# Reading a nanobody interface on a DUF6922 protein

The target is a DUF6922 domain-containing protein from an unclassified member of the Parcubacteria group.

Target sequence: MALHAKKIKKLPVFFKPILWSYNIKKLDIKKHKKIIIVAAVNYGGLRHWYWIARQYGVRSVRSVLSKMPATAIRKHVRPLAKIIFSVKSFNYASRGSAKRRK

Starting nanobody sequence: DVQLVESGGGLVQPGGSLRLSCAASGFTFSRYFMGWFRQAPGKEREFIGAIDPDSGDAFYAISEKGRFTISRDNSKNTLYLQMNSLRPEDTAVYYCAKEKSPTGGSSESYLYWGQGTLVTVSS

Computed backbone of the complex, before any changes:
């Protein structure tokens, strides 16, 4: 694997304040996509939203956000995230009472 | 304090072109992402695009098909929206927006908004 030769993109330094609970050097842009997207949407600004849109694609960001429980996205940012990433609804029933029993 | 004043709206015929301006003051314009949004009567606010202050590259909404171009002039503290091939569906109030902080953390809003400028596309 030529990972060290091909790694041309790292999380920009401006992600540090919104990922303060993580060691940003250990975050993998591909493996930790969901963590990075959720942090950018919940706590970031236009530059974070621009970066995740460019890095992952708006459709991929929309897919991640649409699959999250609505409570995973802060109430105050939901309207703008809907507008920017074309999310139709956050309150899907993926966690409903229909979980299988033992 | 942060002020964003949009101008250049008005009545234009279908197929026409219009350039909107957003005069910015109260902050170091060249350091911040800026964006354009619009809101048609009775509809939700819609994202058009945002522009990177460093590269000058713009990011556009999925639905945008190259009719609109965002640019900025840092020497004039002005953000622009060039709109071509206008259609009646483009009738809306157009808003300039500034990112609030690159560090995030706002509990109330992510953006500062201008007052808007009305664009009417009609025969």
């Amino acid at each position: 694997m030529a990972l060290h030769a091909k790694k041309i993109k790292k999380l920009p330094v401006f992600f540090k304040p919104i990922l303060w609970s993580y060691n940003i050097k250990k975050l993998d842009i591909k493996k930790h996509k969901k963590i990075i997207i959720v942090a950018a949407v919940n706590y970031g600004g236009l530059r974070h939203w621009y970066w995740i849109a460019r890095q992952y694609g708006v459709r991929s960001v929309r897919s991640v956000l649409s699959k999250m429980p609505a409570t995973a996205i802060r109430k105050h940012v939901r309207p703008l995230a809907k507008i920017i990433f074309s999310v139709k609804s956050f309150n899907y029933a993926s966690r409903g009472s229909a979980k299988r029993r033992k | 304090d942060v002020q964003l004043v949009e101008s250049g709206g008005g009545l234009v015929q279908p197929g026409g072109s219009l350039r909107l301006s957003c005069a910015a003051s109260g902050f170091t314009f060249s350091r911040y992402f800026m964006g354009w949004f619009r809101q048609a009567p009775g509809k939700e606010r819609e994202f058009i695009g945002a522009i990177d202050p460093d590269s000058g590259d713009a990011f556009y909404a999925i639905s945008e098909k190259g009719r609109f171009t965002i640019s900025r002039d840092n020497s004039k503290n002005t953000l622009y929206l060039q709109m071509n091939s206008l259609r009646p569906e483009d009738t809306a109030v157009y808003y300039c927006a500034k990112e609030k902080s690159p560090t995030g953390g706002s509990s109330e809003s992510y953006l500062y908004w201008g007052q808007g400028t009305l664009v009417t596309v009609s025969s």

The site is mostly helical. It offers hydrophobic surface at target L46, Y50, L80, I83 and I84, positive charges at R47 and R54, and accessible backbone around Y43 and G44. The nanobody meets it with its three variable loops (CDRs) and part of its framework. Residues are numbered sequentially along each chain, not by an antibody scheme.

All structures and binding changes here are computed, not measured. Each variant is made from the baseline, the best design so far, and compared with it.

## 1. G to F at position 105

In CDR3, G105 makes a backbone hydrogen bond with target Y43. Predicted affinity for the variant stays about the same, so the baseline stands. F105 rests against target P17 and I18, but the hydrogen bond goes, as does packing by binder P102 and T103. Gains and losses may cancel.

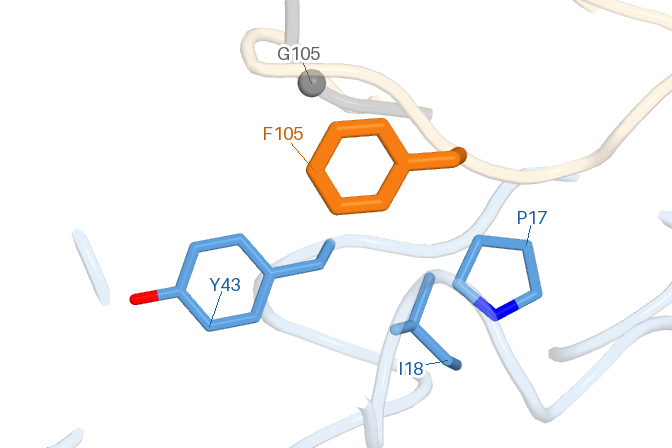
G to F at position 105, overlaid near target P17, I18 and Y43, with the old residue gray, the new orange and the target blue. Each close-up shows one of several predicted models, with close polar atoms joined by dashes; a bond that most other predictions lack is treated as absent in the text.

## 2. D to N at position 52, E to L at position 108

D52 in CDR2 lies against target Y50, while E108 in CDR3 has no steady partner. By the model's reckoning, this variant is a stronger binder, and it becomes the baseline. N52 stays against Y50, and L108 reaches target L80 and I83. Covering that hydrophobic patch may help, though neither mutation is tested alone.

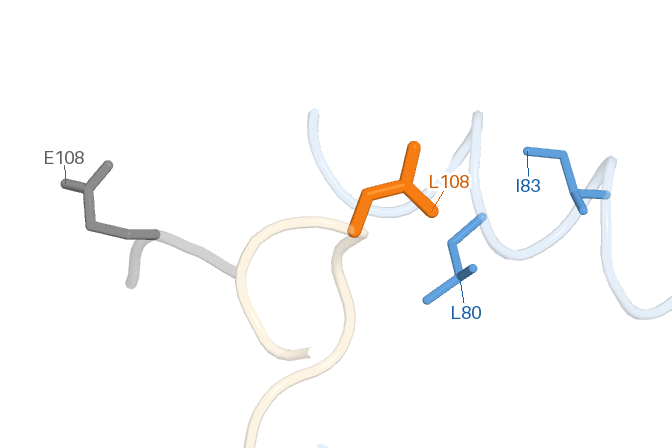
E to L at position 108, with target L80 and I83.

## 3. K to A at position 100, L to D at position 108, Y to Q at position 110

Of these CDR3 residues, only L108 now holds steady contacts, with target L80 and I83. Computed affinity seems about the same as the baseline's, and the mutations are dropped. A100 stays unengaged, D108 only grazes target H76, and Q110 meets target W49 and L80, perhaps offsetting the lost leucine contacts.

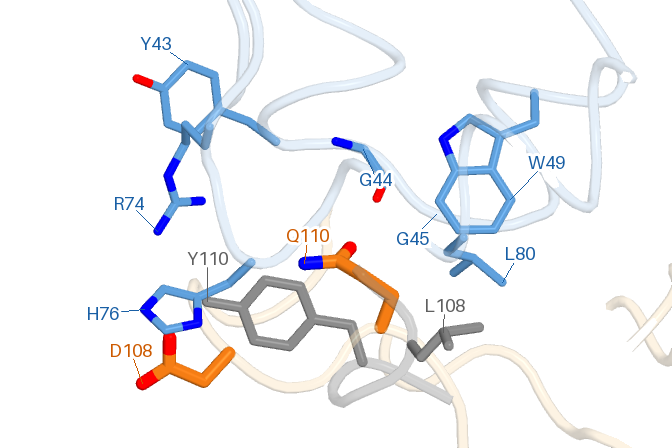
L to D at position 108 and Y to Q at position 110, overlaid near target W49, H76 and L80.

## 4. S to L at position 106

S106 in CDR3 hydrogen-bonds to the target backbone at N42 and G44 and touches W49. With leucine, the modelled complex seems more tightly bound, giving a new baseline. L106 nestles against target G45, L46 and W49, where burying nonpolar surface probably outweighs the lost bonds. Binder E99 and P102 also gain hydrogen bonds to the target backbone, and binder D54 gains a salt bridge to target R47.

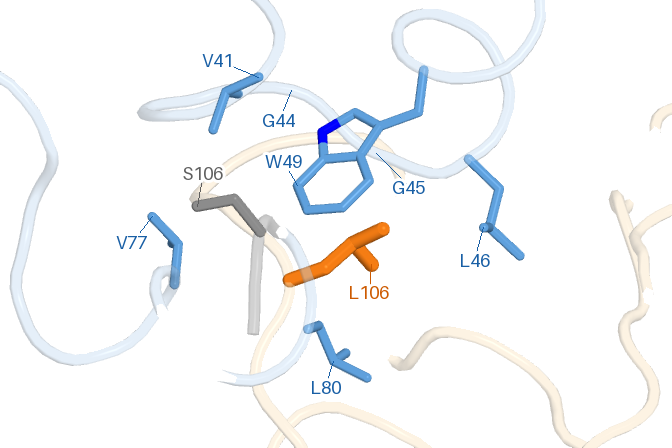
S to L at position 106, with target G45, L46 and W49.

## 5. D to S at position 54

D54 in CDR2 forms that salt bridge with target R47. Predicted binding is preserved, and the baseline is unchanged. S54 has no steady contact, while binder F37 picks up target I84. The bridge may be worth little, as is common when water competes for the charges.

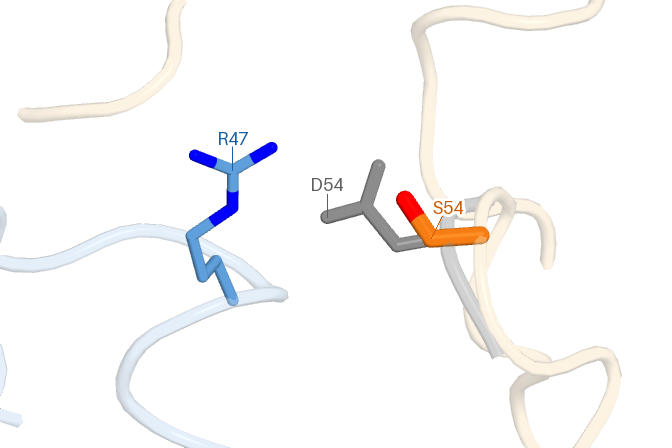
D to S at position 54, with target R47.

## 6. D to Y at position 57

D57 in CDR2 lightly brushes target Y50 and R54. Predicted affinity goes down, so aspartate stays. Y57 makes no closer contact, and the bridge from binder D54 to target R47 disappears. A negative charge probably suits this arginine-rich edge better than a bulky ring.

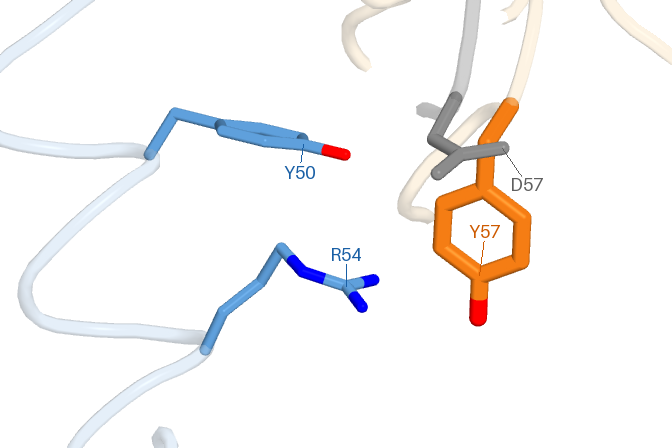
D to Y at position 57, with target Y50 and R54.

## 7. T to V at position 103

T103 in CDR3 leans on target I18. The model rates the variant about as good a binder as the baseline, which is retained. Valine has a similar shape and keeps the contact, suggesting that the hydroxyl is dispensable.

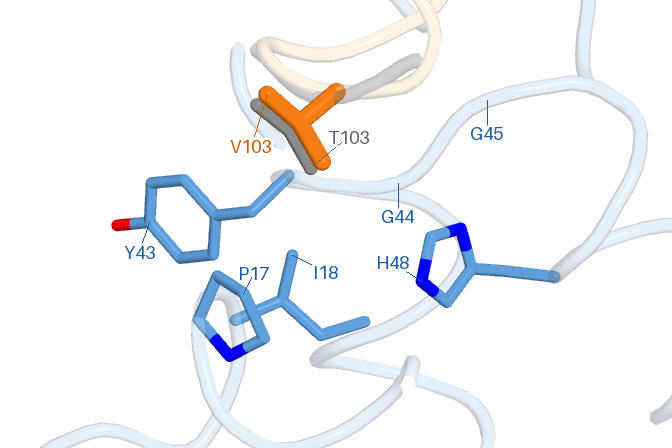
T to V at position 103, with target P17, I18 and Y43.

## 8. F to Y at position 59, T to D at position 103

F59 in CDR2 sits against target Y50 and A53, and T103 against target I18. The variant's predicted affinity is far lower than the baseline's, and it is discarded. The model cannot place it reliably, so its contacts are unknown. Both mutations add polarity at nonpolar contacts, and either could be responsible.

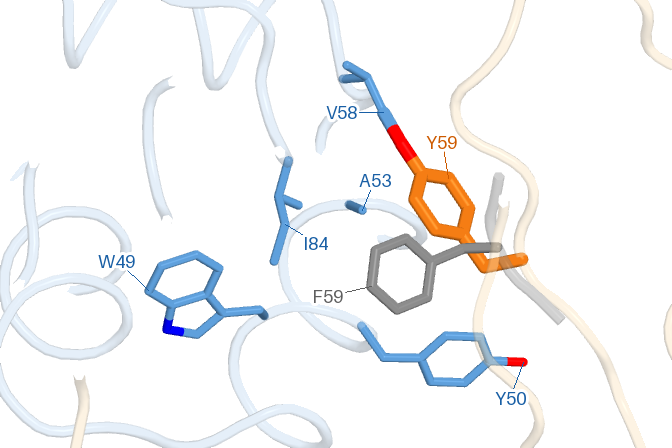
F to Y at position 59, with target Y50, A53 and V58.

## 9. F to E at position 33, A to I at position 58, G to M at position 105

F33 in CDR1 covers target L46, R47 and Y50, and A58 in CDR2 grazes Y50. Binder G105 pairs with the backbone of target Y43 and G44. With these mutations, the modelled complex seems far more loosely bound, and none is kept. No trustworthy pose emerges. A buried charge or crowding by the larger side chains could be the cause.

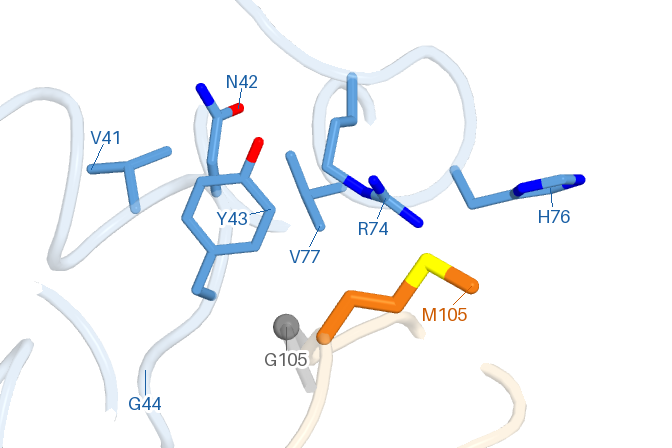
G to M at position 105, with target Y43, G44 and H76.

## 10. F to V at position 33, D to S at position 54, L to D at position 108

F33 contacts target L46, R47 and Y50, D54 pairs with target R47, and L108 touches target L80. Predicted binding is improved, and all three mutations enter the baseline. V33 keeps the same partners, S54 gives up the bridge, and D108 only skims L80. Elsewhere, binder F37, D57 and F59 gain contacts with target I84, Y50 and V58, respectively. The nanobody may settle more snugly, but no single mutation can take the credit.

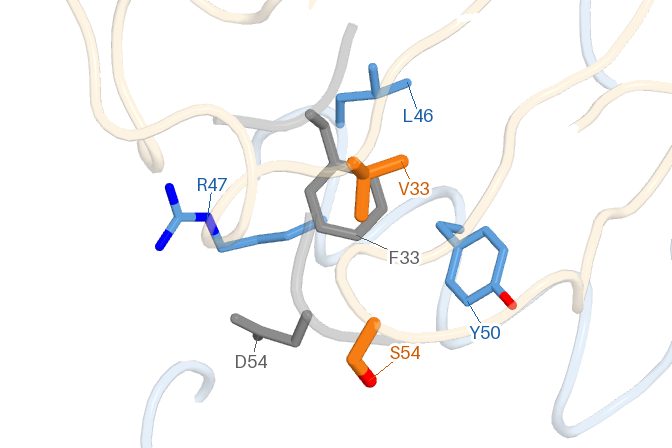
F to V at position 33 and D to S at position 54, with target L46, R47 and Y50.

## 11. G to L at position 104

The backbone of G104 in CDR3 hydrogen-bonds to target Y43 and H76. Predicted affinity drops sharply, so glycine stays. There is no reliable pose to inspect, but this close approach probably requires glycine's small size or backbone freedom.

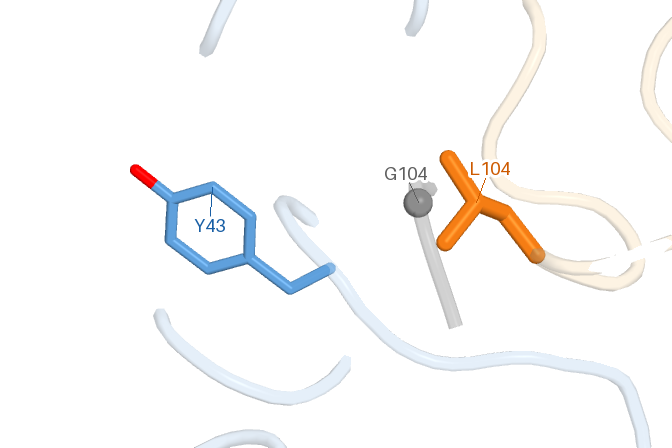
G to L at position 104, with target Y43.

## 12. I to D at position 51

I51 in CDR2 makes only glancing contact with target Y50. By the model's reckoning, the variant is a much weaker binder, and it is set aside. D51 touches Y50 just as lightly, so the contacts do not explain the result. This position usually faces the nanobody's core, where a charge could disturb the fold.

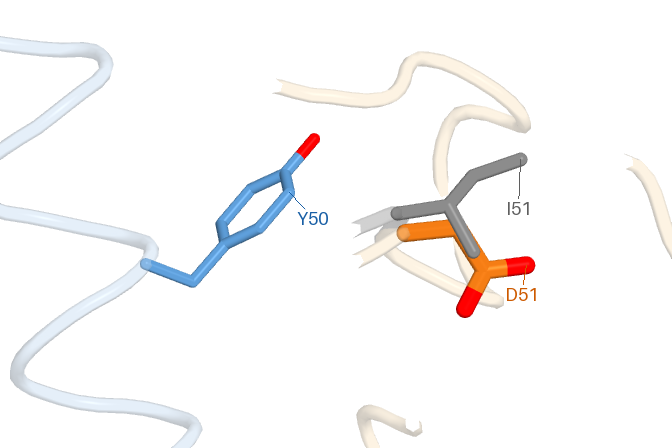
I to D at position 51, with target Y50.

## 13. Y to G at position 32

Y32 in CDR1 scarcely reaches target R47. The variant's computed affinity appears higher, making it the baseline. G32 is equally peripheral, but binder D57, I62 and E99 gain packing against target R54, S86 and R47, respectively. Removing the ring may let the surrounding interface adjust.

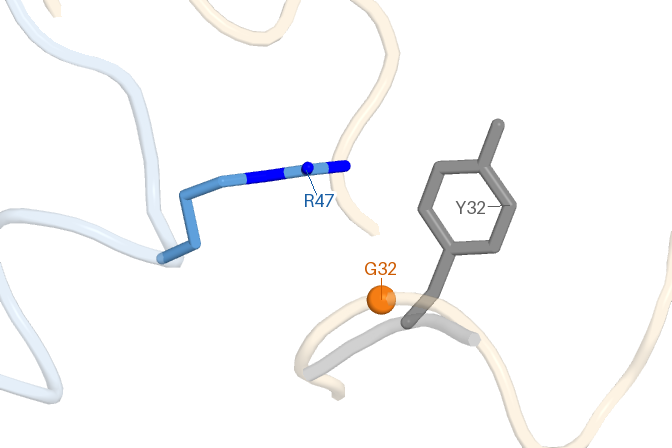
Y to G at position 32, with target R47.

## 14. L to V at position 111

L111 in CDR3 rests on target L46. With valine, the predicted complex seems much more loosely bound, so leucine remains. V111 loses L46 and only brushes target L80, and the salt bridge from binder D57 to target R54 breaks. Valine is probably too short to anchor this part of the loop.

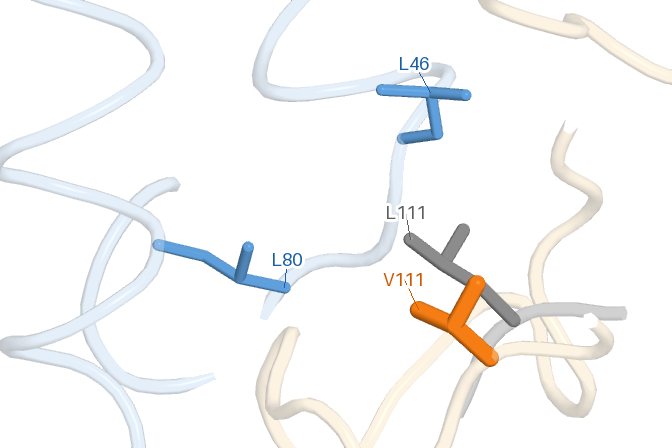
L to V at position 111, with target L46 and L80.

## 15. Y to Q at position 110

Y110 has no steady target contact in this baseline. Modelled binding is improved, and the mutation is carried forward. Q110 has no steady partner either, so contacts offer no explanation. Variant 3 included this mutation without a predicted gain, but with other changes and on a different baseline.

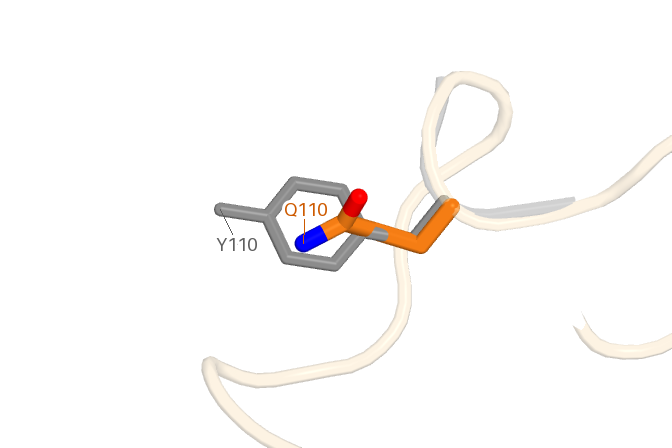
Y to Q at position 110, with no target residue near enough to draw.

## 16. V to F at position 33, L to T at position 106, D to E at position 108

V33 touches target L46, R47 and Y50. L106 fits against target G45, L46, W49 and L80, and D108 skims L80. Predicted affinity falls steeply, and the baseline stands. F33 keeps the same partners and E108 remains marginal, while T106 hydrogen-bonds to W49 but loses G45 and L46. That lost packing is a plausible cause, though the mutations are not separated.

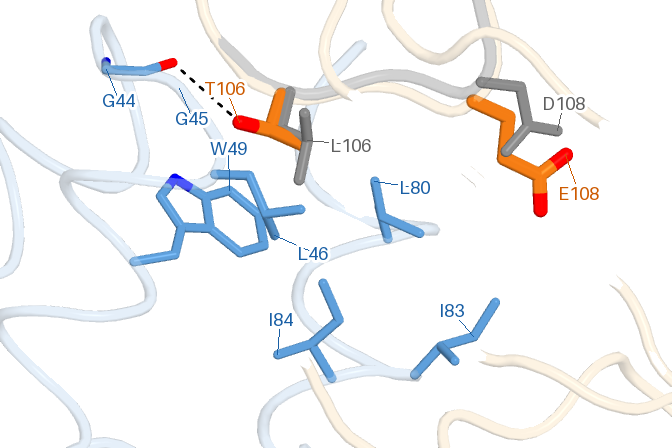
L to T at position 106 and D to E at position 108, with target L46, W49, L80 and I83.

## 17. L to G at position 106

L106 still lies against target G45, L46, W49 and L80. The model judges the variant a weaker binder, and it is not adopted. G106 only grazes target Y43 and G44, and binder P102 and T103 lose contacts too. Leucine likely both fills this patch and steadies the loop.

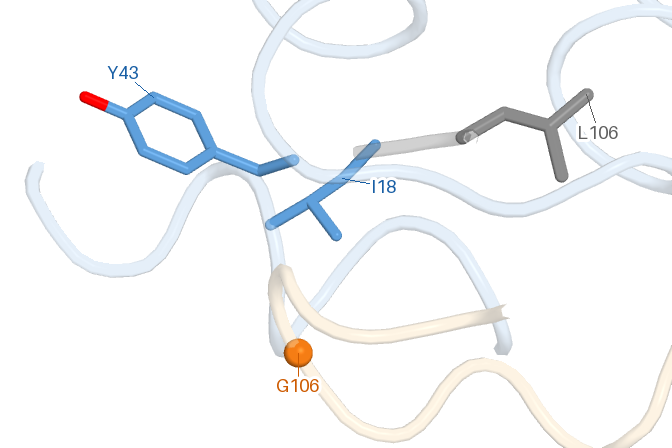
L to G at position 106, overlaid near target I18 and Y43.

## What this target wants from a binder

The best design is variant 15, which accumulates the mutations of variants 2, 4, 10, 13 and 15. It is predicted to bind far better than the start, with a confidently modelled interface.

Final sequence: DVQLVESGGGLVQPGGSLRLSCAASGFTFSRGVMGWFRQAPGKEREFIGAINPSSGDAFYAISEKGRFTISRDNSKNTLYLQMNSLRPEDTAVYYCAKEKSPTGGLSDSQLYWGQGTLVTVSS

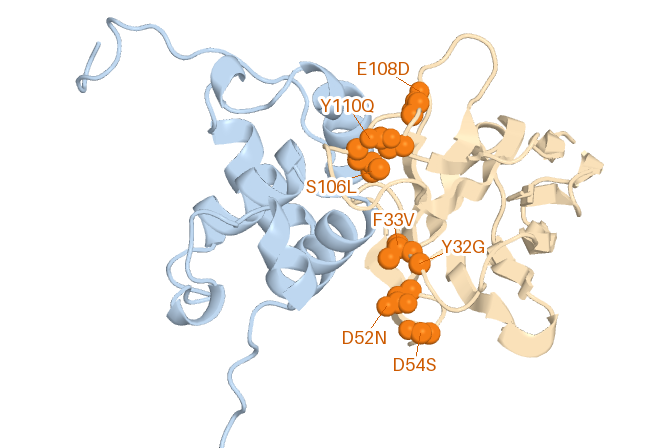
The final complex, with the target pale blue, the nanobody pale orange and side chains that differ from the start as orange spheres.

In CDR3, the predictions favor leucine at positions 106 and 111 against the hydrophobic surface around target L46. Binder G104 and G105 pair with the target backbone, P102 and a small uncharged residue at 103 add contacts, and E99 bridges to target R47.

Around target Y50, they favor binder V33, N52 and F59, with D57 facing target R54. Framework F37 and F47 cover target I83 and I84, although neither is varied here.

The predictions argue against a bulky side chain at binder position 104, a charge at 51, tyrosine at 57, and shorter side chains at 106 or 111. Neither a salt bridge from position 54 nor a hydrophobic residue at 108 appears necessary. Glycine at 32 and glutamine at 110 are favored over tyrosine despite making little or no direct contact.